Q: The target is an HPt domain-containing protein from Bacteroidota, possibly one domain of a longer chain. HPt domains pass phosphoryl groups along bacterial signalling relays. The binder is a designed miniprotein of 89 residues.
Target: MEQPNLNYIKELSGGDAGFEKKLIGVVQTELPQEIAEYEGNMNDSAFAKAAENVHKIKHKLGIVGLEKGYELAIAYEDELKEGKSTLKEEFDSILTAVIHFIKDL
Starting binder: MTRNDYLEEIIDLIHEVDLTNAKKMKKVLKKARKLLRKAIKKGGFRETLRRVERRLAETQREHKDSDNYTDFLEPFIYLHYEVMKVLRN

The predicted pose of the binder on its target:
Amino acid sequence: MEQPNLNYIKELSGGDAGFEKKLIGVVQTELPQEIAEYEGNMNDSAFAKAAENVHKIKHKLGIVGLEKGYELAIAYEDELKEGKSTLKEEFDSILTAVIHFIKDL
Amino acid sequence: MTRNDYLEEIIDLIHEVDLTNAKKMKKVLKKARKLLRKAIKKGGFRETLRRVERRLAETQREHKDSDNYTDFLEPFIYLHYEVMKVLRN
């Protein structure tokens, strides 16, 4: 099973501890807010707006090493634009794992 | 254009990006993403793609203290991630 990790962030930072901390901090600050907005839009059945949220969230999934989660989010974003939400349960599971991961950083 | 020509054009665009002008920067990076898709479709040279990766990473590190992260830094990170996905294969 794919798990969140810091491998990409460390590689991008190239040994610059200050930059690594900044990138981690941006994810810790922005991702919970983006998820809360996503959840609100899904509760309102505002699928087009939820797709915009998923667009931003998917890049953070990639940044924290979830390559399969990134590909799932691409498909999920596309289906939300079509008014479908068949991947919702799987996507929400990924969000739960990522939120838990970034709290322990 | 050859495969390598697309990648060299991306490097030129990154060198030309105006980091003080978010609108121009986003436009340049949108063009760079389109060129990357063309290079991937035609198959590019891995060494030139590594130069693109290094330039993107250097640009991001040079501006690590930017207050405008979303406007300047984040678009570079997204493009860099896409380049890294290609390089891993």
């Amino acid at each position: 099973m794919e798990q969140p990790n810091l491998n990409y962030i460390k590689e991008l930072s190239g040994g610059d501890a200050g930059f690594e901390k900044k990138l981690i901090g941006v994810v810790q600050t922005e991702l919970p807010q983006e998820i809360a907005e996503y959840e609100g839009n899904m509760n309102d059945s505002a699928f087009a707006k939820a797709a915009e949220n998923v667009h931003k969230i998917k890049h953070k999934l990639g940044i924290v090493g979830l390559e399969k989660g990134y590909e799932l989010a691409i498909a999920y974003e596309d289906e939300l634009k079509e008014g479908k939400s068949t991947l919702k349960e799987e996507f929400d599971s990924i969000l739960t794992a990522v939120i838990h991961f970034i709290k322990d950083l | 254009m050859t495969r390598n020509d697309y990648l060299e054009e991306i490097i030129d665009l990154i060198h030309e990006v105006d980091l003080t002008n978010a609108k121009k920067m986003k436009k340049v990076l949108k063009k760079a993403r389109k060129l990357l898709r063309k290079a991937i479709k035609k198959g590019g040279f891995r060494e030139t793609l590594r130069r693109v990766e290094r330039r993107l990473a250097e640009t991001q590190r040079e501006h690590k203290d930017s207050d405008n992260y979303t406007d300047f830094l984040e678009p570079f990170i997204y493009l860099h991630y896409e380049v890294m996905k290609v390089l891993r294969n």
What does the binding site look like, and how does the binder meet it?

A: The site is mostly helical. It mixes greasy and aromatic residues (Y8, L12, F19, L23, V26, I63, Y70) with acids (E11, D16, E30, E67, E71), plus K22, K56, H55 and H59. The binder covers it with its helices 3 and 4 and the loop between them. On helix 3, Q60 and R61 sit near target L12 and F19. In the loop, K64 pairs with target D16. Along helix 4, I77, Y78, H80, Y81 and M84 lie over the target's Y8, H59 and I63 region, while K85 and R88 form salt bridges with target E71 and E67. All of this, structures and outcomes alike, is computed by a prediction model and untested in the laboratory.

Q: Round 1 changes two helix 4 residues, Y69P+Y78F. What do the old residues do, and how does the pair fare?

A: Y69 only grazes target L23, while Y78 lies against target H59. Together the changes are predicted to be harmful, so the starting design remains the current lead. The model finds no placement it trusts, which leaves no new contacts to read. Proline tends to disrupt helices, so Y69P is a plausible culprit, but the pair doesn't isolate it.

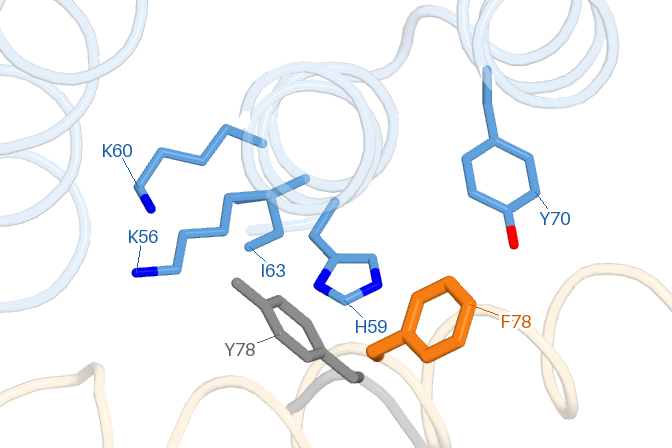
Close-up of Y78F with target residues K56, H59, K60, I63 and Y70; the old side chain is gray, the new one orange and the target blue. The close-ups each come from a single predicted structure, whose polar contacts are dashed; the discussion ignores those that don't recur across predictions.

Q: Round 2 tries R61K on helix 3 and L73I on helix 4. What is at stake?

A: R61's side chain hydrogen-bonds to the backbone of target L12 and rests on target S13 and F19. L73 has no lasting contact with the target. This pair, too, is predicted to be harmful, and the lead stays put. Again the model settles on no reliable pose. Lysine keeps the positive charge but has a smaller hydrogen-bonding group than arginine, which may matter here; L73I could also contribute.

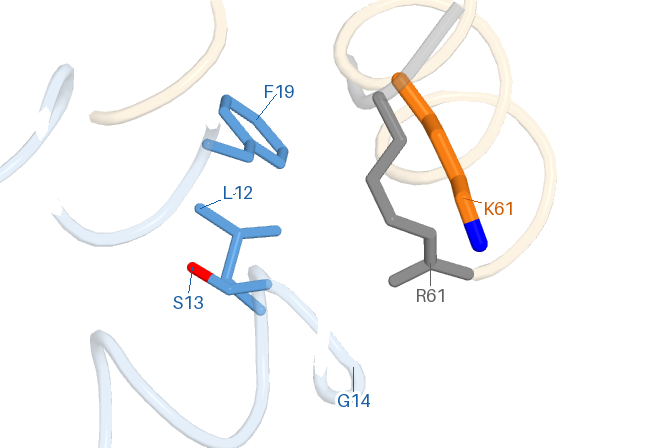
Close-up of R61K with target residues L12, S13, G14 and F19.

Q: In round 3 the changes are Q60M on helix 3 and Y81I on helix 4. What do they replace?

A: Q60 sits against target L12 and F19, and Y81 against target Y8, G62 and Y70. The pair is predicted to be helpful, and the design carrying both becomes the current lead. M60 and I81 cover the same target residues as their predecessors, and unchanged binder L73 now reaches target L23. A likely reason is that greasy side chains suit these largely apolar surfaces, though the two changes aren't tested apart.

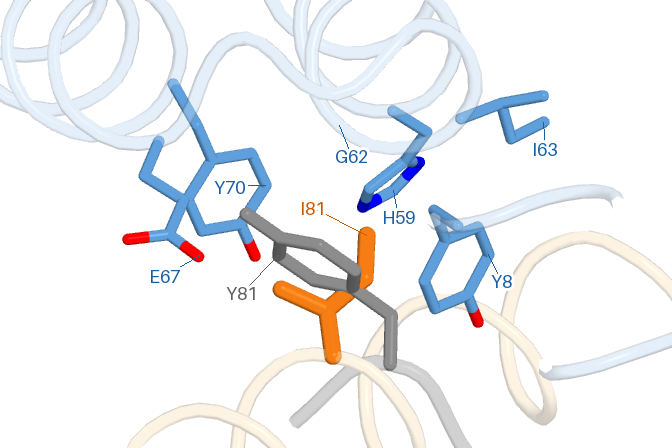
Close-up of Y81I with target residues Y8, H59, G62, I63, E67 and Y70.

Q: Round 4 is K64Q in the loop plus R88K near the end of helix 4. Both old residues are positively charged. What do they hold?

A: K64 forms a salt bridge with target D16, lies on target F19, and its backbone hydrogen-bonds to target K22. R88 forms salt bridges with target E11 and E67. The double change is predicted to be helpful and is carried forward. Q64 swaps the salt bridge for a hydrogen bond to D16, keeps F19 and the backbone bond, and also rests on K22. K88 keeps only E67. One possible gain is removing a positive charge from beside target K22.

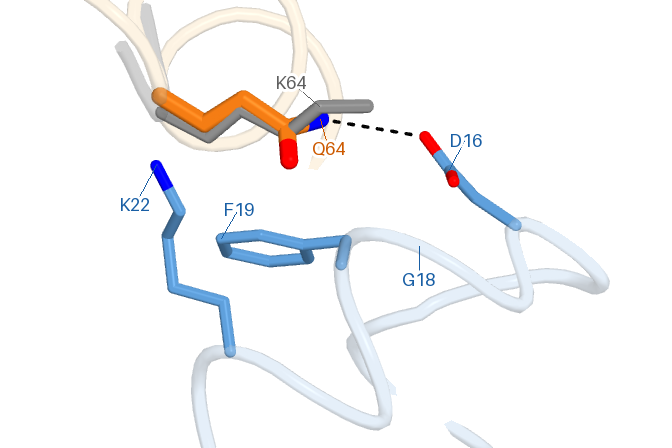
Close-up of K64Q with target residues D16, G18, F19 and K22.

Q: Round 5 makes A57L+R61S, both on helix 3. What are the old contacts?

A: A57 just brushes target L12. R61 still bonds to the L12 backbone and touches target S13, D16 and F19. The pair is predicted to be strongly harmful, so the lead is unchanged. No dependable pose emerges. Serine is short and uncharged, so it probably can't replace arginine's reach, although the bulkier L57 may share the blame.

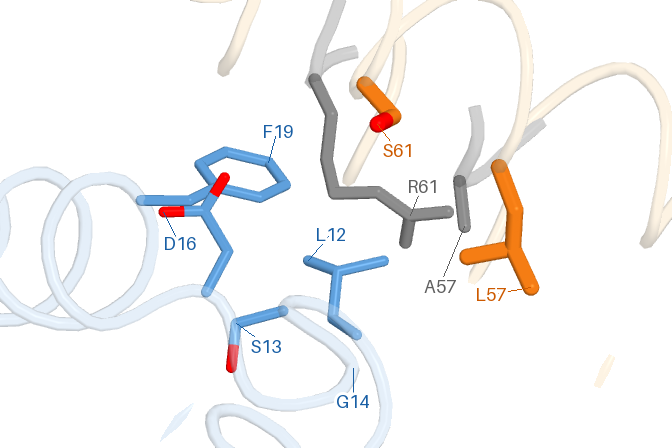
Close-up of R61S and A57L with target residues L12, S13, G14, D16 and F19.

Q: Round 6 takes H80M and K88Y, both on helix 4. What would they give up?

A: H80 hydrogen-bonds to target Y8 and lies against Y8 and L12; K88 holds its salt bridge with target E67. Making both changes is predicted to be strongly harmful, and the lead stands. The model can't place the variant with confidence. Methionine can't match histidine's hydrogen bonding and tyrosine lacks lysine's charge, so lost polar partners are a fair guess, with no way to divide the damage.

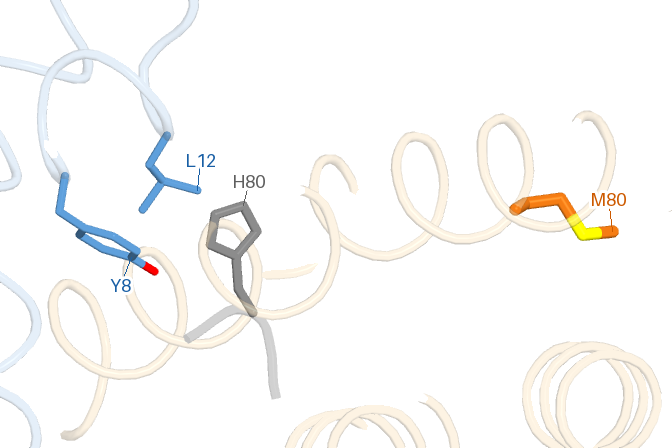
Close-up of H80M, with the variant laid onto the earlier design's pose, and target residues Y8 and L12.

Q: Round 7 combines four changes: Q64N and D65Y in the loop, then Y69E and E74D on helix 4. What do those positions contribute?

A: Q64 has the contacts described in round 4. D65 forms a salt bridge with target K22, Y69 covers target F19 and K22, and E74 hydrogen-bonds to target H59. The set is predicted to be harmful, and the lead holds. All four new side chains make only light contact: N64 and Y65 with K22, E69 with K22, V26 and E30, and D74 with K56 and H59. Binder T70 gains a hydrogen bond to target E30 and D71 a salt bridge with K56, but L73 leaves L23 and V26. Charged glutamate is probably a poor stand-in for an aromatic ring beside F19, but four changes at once hide the main cause.

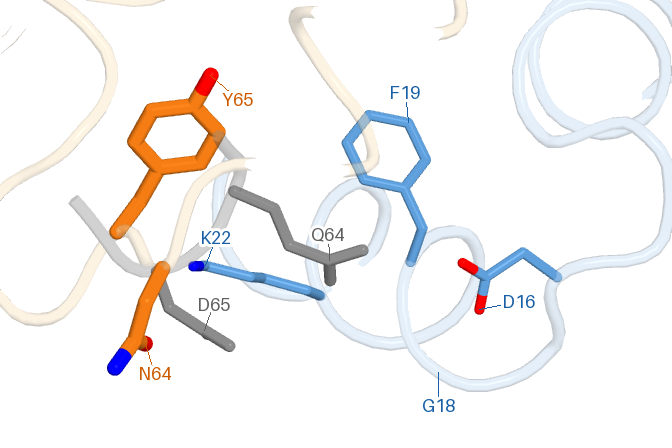
Close-up of Q64N and D65Y with target residues D16, G18, F19 and K22.

Q: Round 8 is T70S+Y78E, again on helix 4. What is there beforehand?

A: T70 lies near target E30 with only slight contact, and Y78 covers target H59. The pair is predicted to be helpful and becomes the new lead. S70 hydrogen-bonds to E30, whereas E78 touches H59 and Y70 only lightly. Nearby, binder Y69 reaches target V26, and I77 reaches Y8 and H59. There are losses too: R61 lets go of L12's backbone and S13, and Q64 of D16. The S70 bond may help, but the contacts don't fully explain the gain.

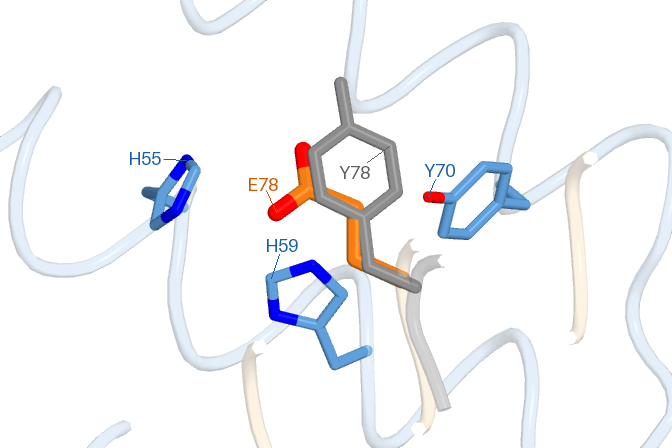
Close-up of Y78E with target residues H55, H59 and Y70.

Q: Round 9 joins F45G, in a loop, to E74D, I77L and K88R on helix 4. What does each replace?

A: F45 is away from the target. E74 hydrogen-bonds to target H55 and H59 and pairs with K56; I77 rests on target Y8, H59 and I63; K88 pairs with E67. The combination is predicted to be strongly helpful, and all four changes are carried forward. D74 keeps only the H59 bond and L77 only I63, while R88 pairs with both E11 and E67. The backbones of binder H80 and I81 now hydrogen-bond to target Y8, and I81 trades G62 for H59. Arginine engaging two acids is a reasonable partial explanation, but no single change can claim the credit.

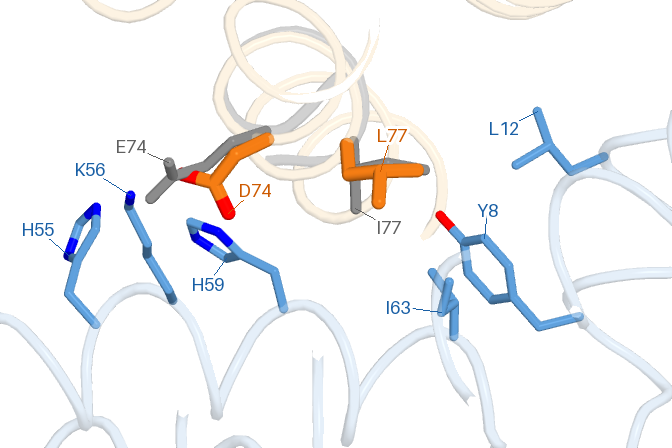
Close-up of E74D and I77L with target residues Y8, L12, H55, K56, H59 and I63.

Q: For round 10 the changes are H15N on helix 1, N21D in a loop, Q64R and R88N. Which of these face the target?

A: Only the last two. Q64 lies on target F19 and K22, with its backbone bonded to K22, and R88 pairs with target E11 and E67. The set is predicted to be harmful, leaving the lead as it is. R64 gains a salt bridge with D16 and keeps F19 and the backbone bond, but N88 touches nothing. Binder R61 recovers L12's backbone and S13, while M60 loses F19 and Y69 loses V26. The missing positive charge at 88 is a likely factor.

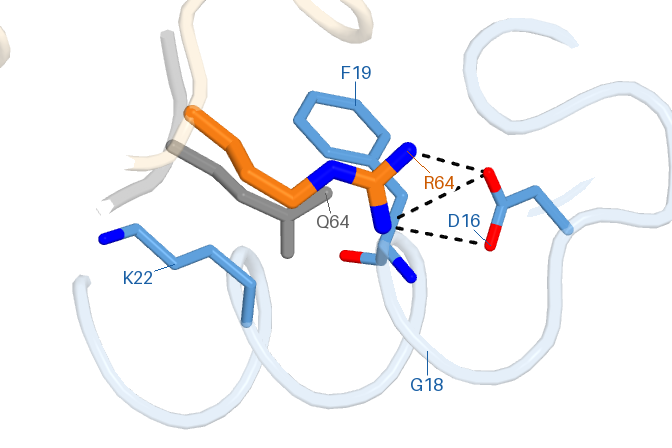
Close-up of Q64R with target residues D16, G18, F19 and K22.

Q: Round 11 is M60Q+Q64K+F72Y+I81A. What do the old residues do in the current lead?

A: M60 covers target L12 and F19, and Q64 keeps its F19 and K22 contacts. I81 lies on Y8, H59, I63 and Y70, with its backbone bonded to Y8. F72, on helix 4, doesn't face the target. The four together are predicted to be strongly harmful, so nothing is carried forward. The binder adopts a different pose, in which A81 meets L12 and the other three altered residues touch nothing. Less greasy surface at 60 and 81 may be part of it.

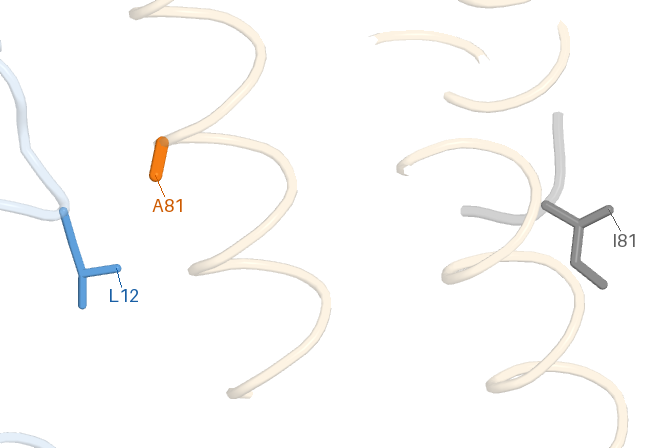
Close-up of I81A, with the old binder laid onto the new pose, and target residue L12.

Q: Round 12 makes H15N on helix 1 and R46E on helix 3. Does either residue touch the target?

A: Neither does in the lead. Even so, the pair is predicted to be strongly harmful, and the lead remains. The binder shifts to another pose, where N15 hydrogen-bonds to target D16 and its backbone to K22, while E46 stays clear. The contacts don't explain why changes outside the interface cost so much.

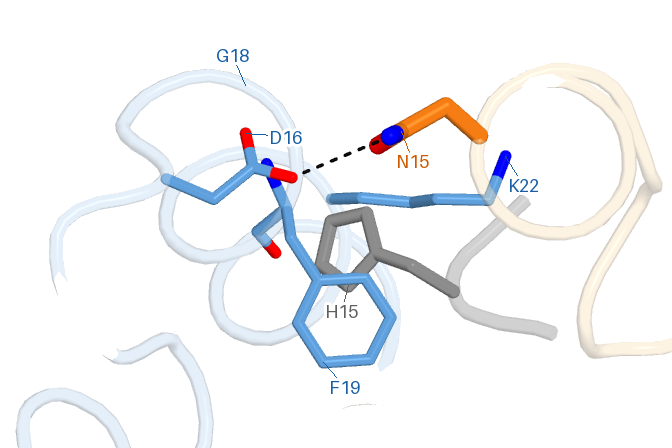
Close-up of H15N, with the old binder laid onto the new pose, and target residues D16, G18, F19 and K22.

Q: Round 13 puts lysine at two places, Q64K+I81K. What happens to the contacts already described there?

A: Q64 starts on target F19 and K22, and I81 on Y8, H59, I63 and Y70. The pair is predicted to be harmful, and the lead is kept. K64 holds its old contacts and adds G18. K81 retains Y70 and picks up G62, but loses Y8, H59 and I63, along with the backbone bond to Y8. Binder Y69 and L73 also leave V26. A charged lysine probably fits this greasy pocket less well than isoleucine.

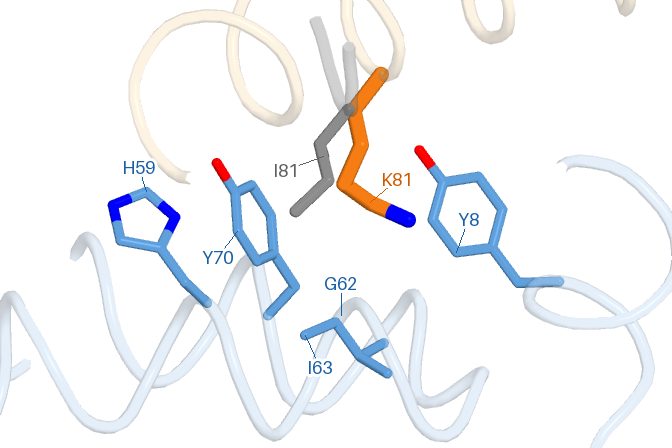
Close-up of I81K with target residues Y8, H59, G62, I63 and Y70.

Q: Round 14 is E78I+R88D on helix 4. What do they start from?

A: E78 lies against target H59, and R88 pairs with target E11 and E67. The pair is predicted to be strongly harmful; the lead doesn't move. I78 still covers H59, but D88 sits near E67 with the same negative charge. Binder S70 loses its bond to E30, and D74 its bond to H59. Repulsion at 88 is the likeliest reason, though E78I isn't cleared.

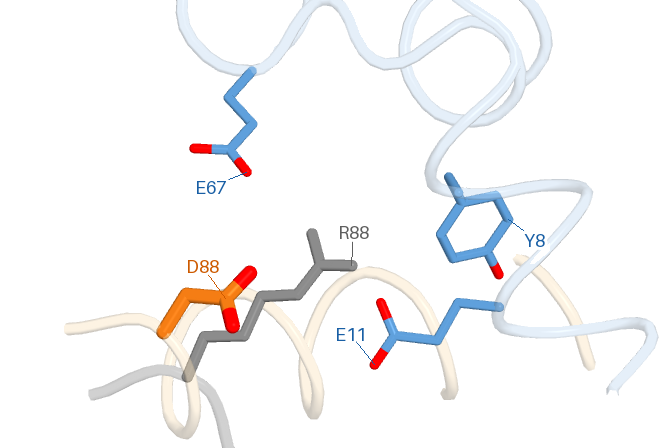
Close-up of R88D with target residues Y8, E11 and E67.

Q: Round 15 returns to helix 3 with A57K+R61S. What do those residues touch now?

A: A57 skims target L12 and F19, and R61 rests on D16 and F19. The two changes are predicted to be strongly harmful, and the lead survives. The model offers no pose worth reading. R61S also appears in round 5, with a similar result beside a different partner, which fits a need for arginine's length or charge but doesn't prove it.

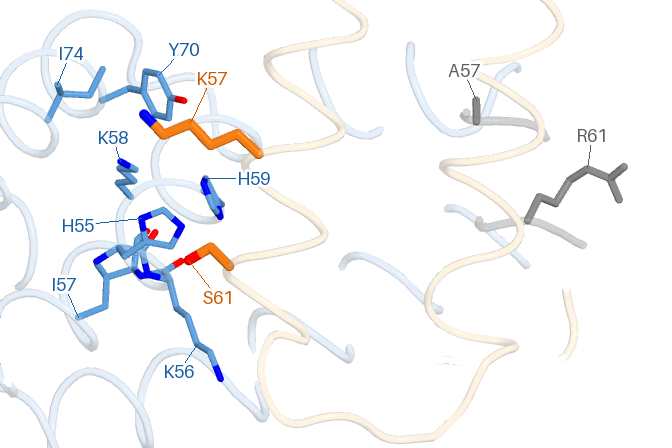
Close-up of R61S and A57K, with the variant laid onto the earlier design's pose, and target residues H55, K56, I57, K58, H59, Y70 and I74.

Q: Round 16 makes two modest swaps on helix 4, E82D+R88K. What is lost or kept?

A: E82 has no target contact, and R88 pairs with E11 and E67. The pair is predicted to be strongly harmful, so the lead is retained. In a changed pose, K88 hydrogen-bonds to the backbone of target G14 instead, and D82 touches nothing. Lysine at 88 is part of a helpful pair in round 4, so its presence alone doesn't explain this result.

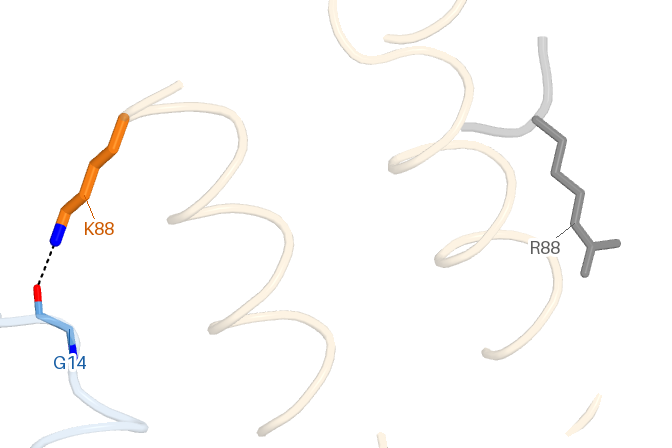
Close-up of R88K, with the old binder laid onto the new pose, and target residue G14.

Q: Round 17 pairs R54A on helix 3 with M84Y on helix 4. What do they replace?

A: R54 lightly touches target E11, L12 and G14, and M84 lies on Y8 and E11. Together they are predicted to be harmful, and the lead stays. Y84 keeps both contacts and adds a hydrogen bond to E11, but A54 reaches nothing. Binder S70 loses E30, and H80 its backbone bond to Y8. Losing a positive charge near E11 may outweigh the new bond.

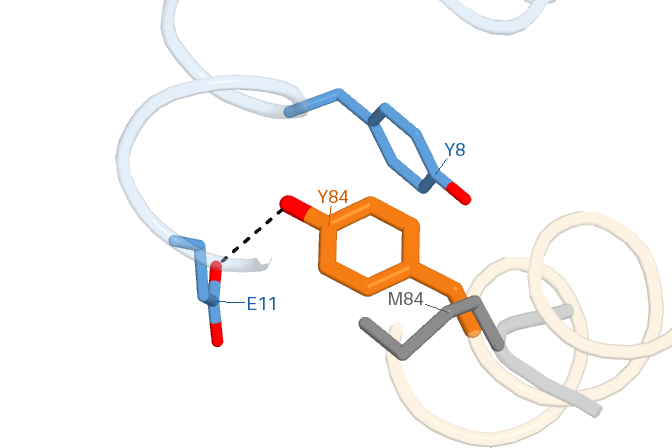
Close-up of M84Y with target residues Y8 and E11.

Q: Which design finishes best?

A: The one from round 9, predicted to be far better than the start. It carries F45G, Q60M, K64Q, T70S, E74D, I77L, Y78E and Y81I, with arginine back at 88.
Final binder: MTRNDYLEEIIDLIHEVDLTNAKKMKKVLKKARKLLRKAIKKGGGRETLRRVERRLAETMREHQDSDNYSDFLDPFLELHIEVMKVLRN

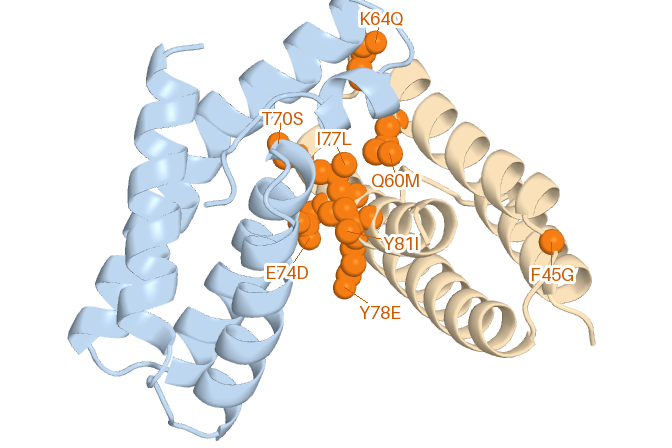
The whole final complex, target pale blue and binder pale orange, with the side chains that differ from the start as orange spheres.

Q: What does this target want from a binder?

A: The predictions favor greasy side chains at the centre: M60 over target L12 and F19, L73 over L23 and V26, L77 on I63, and I81 among Y8, H59, I63 and Y70. Alanine and lysine at 81 both appear in harmful sets.

Around that centre, charge and polarity should match the target. Position 88 favors a positive charge facing E11 and E67: asparagine, tyrosine and aspartate all sit in harmful sets, and lysine gives mixed results. K85, never varied, pairs with E71. R61 looks worth keeping, since both lysine and serine there accompany losses. At 64, neutral glutamine beside K22 is favored over lysine or arginine, though always in combination. H80, S70 and D74 add hydrogen bonds to Y8, E30 and H59.

Things to avoid are a negative charge at 88, a charged residue at 81, and proline or glutamate at 69, all with the caution that they were tested alongside other changes. Residues away from the interface deserve care as well, as round 12 shows.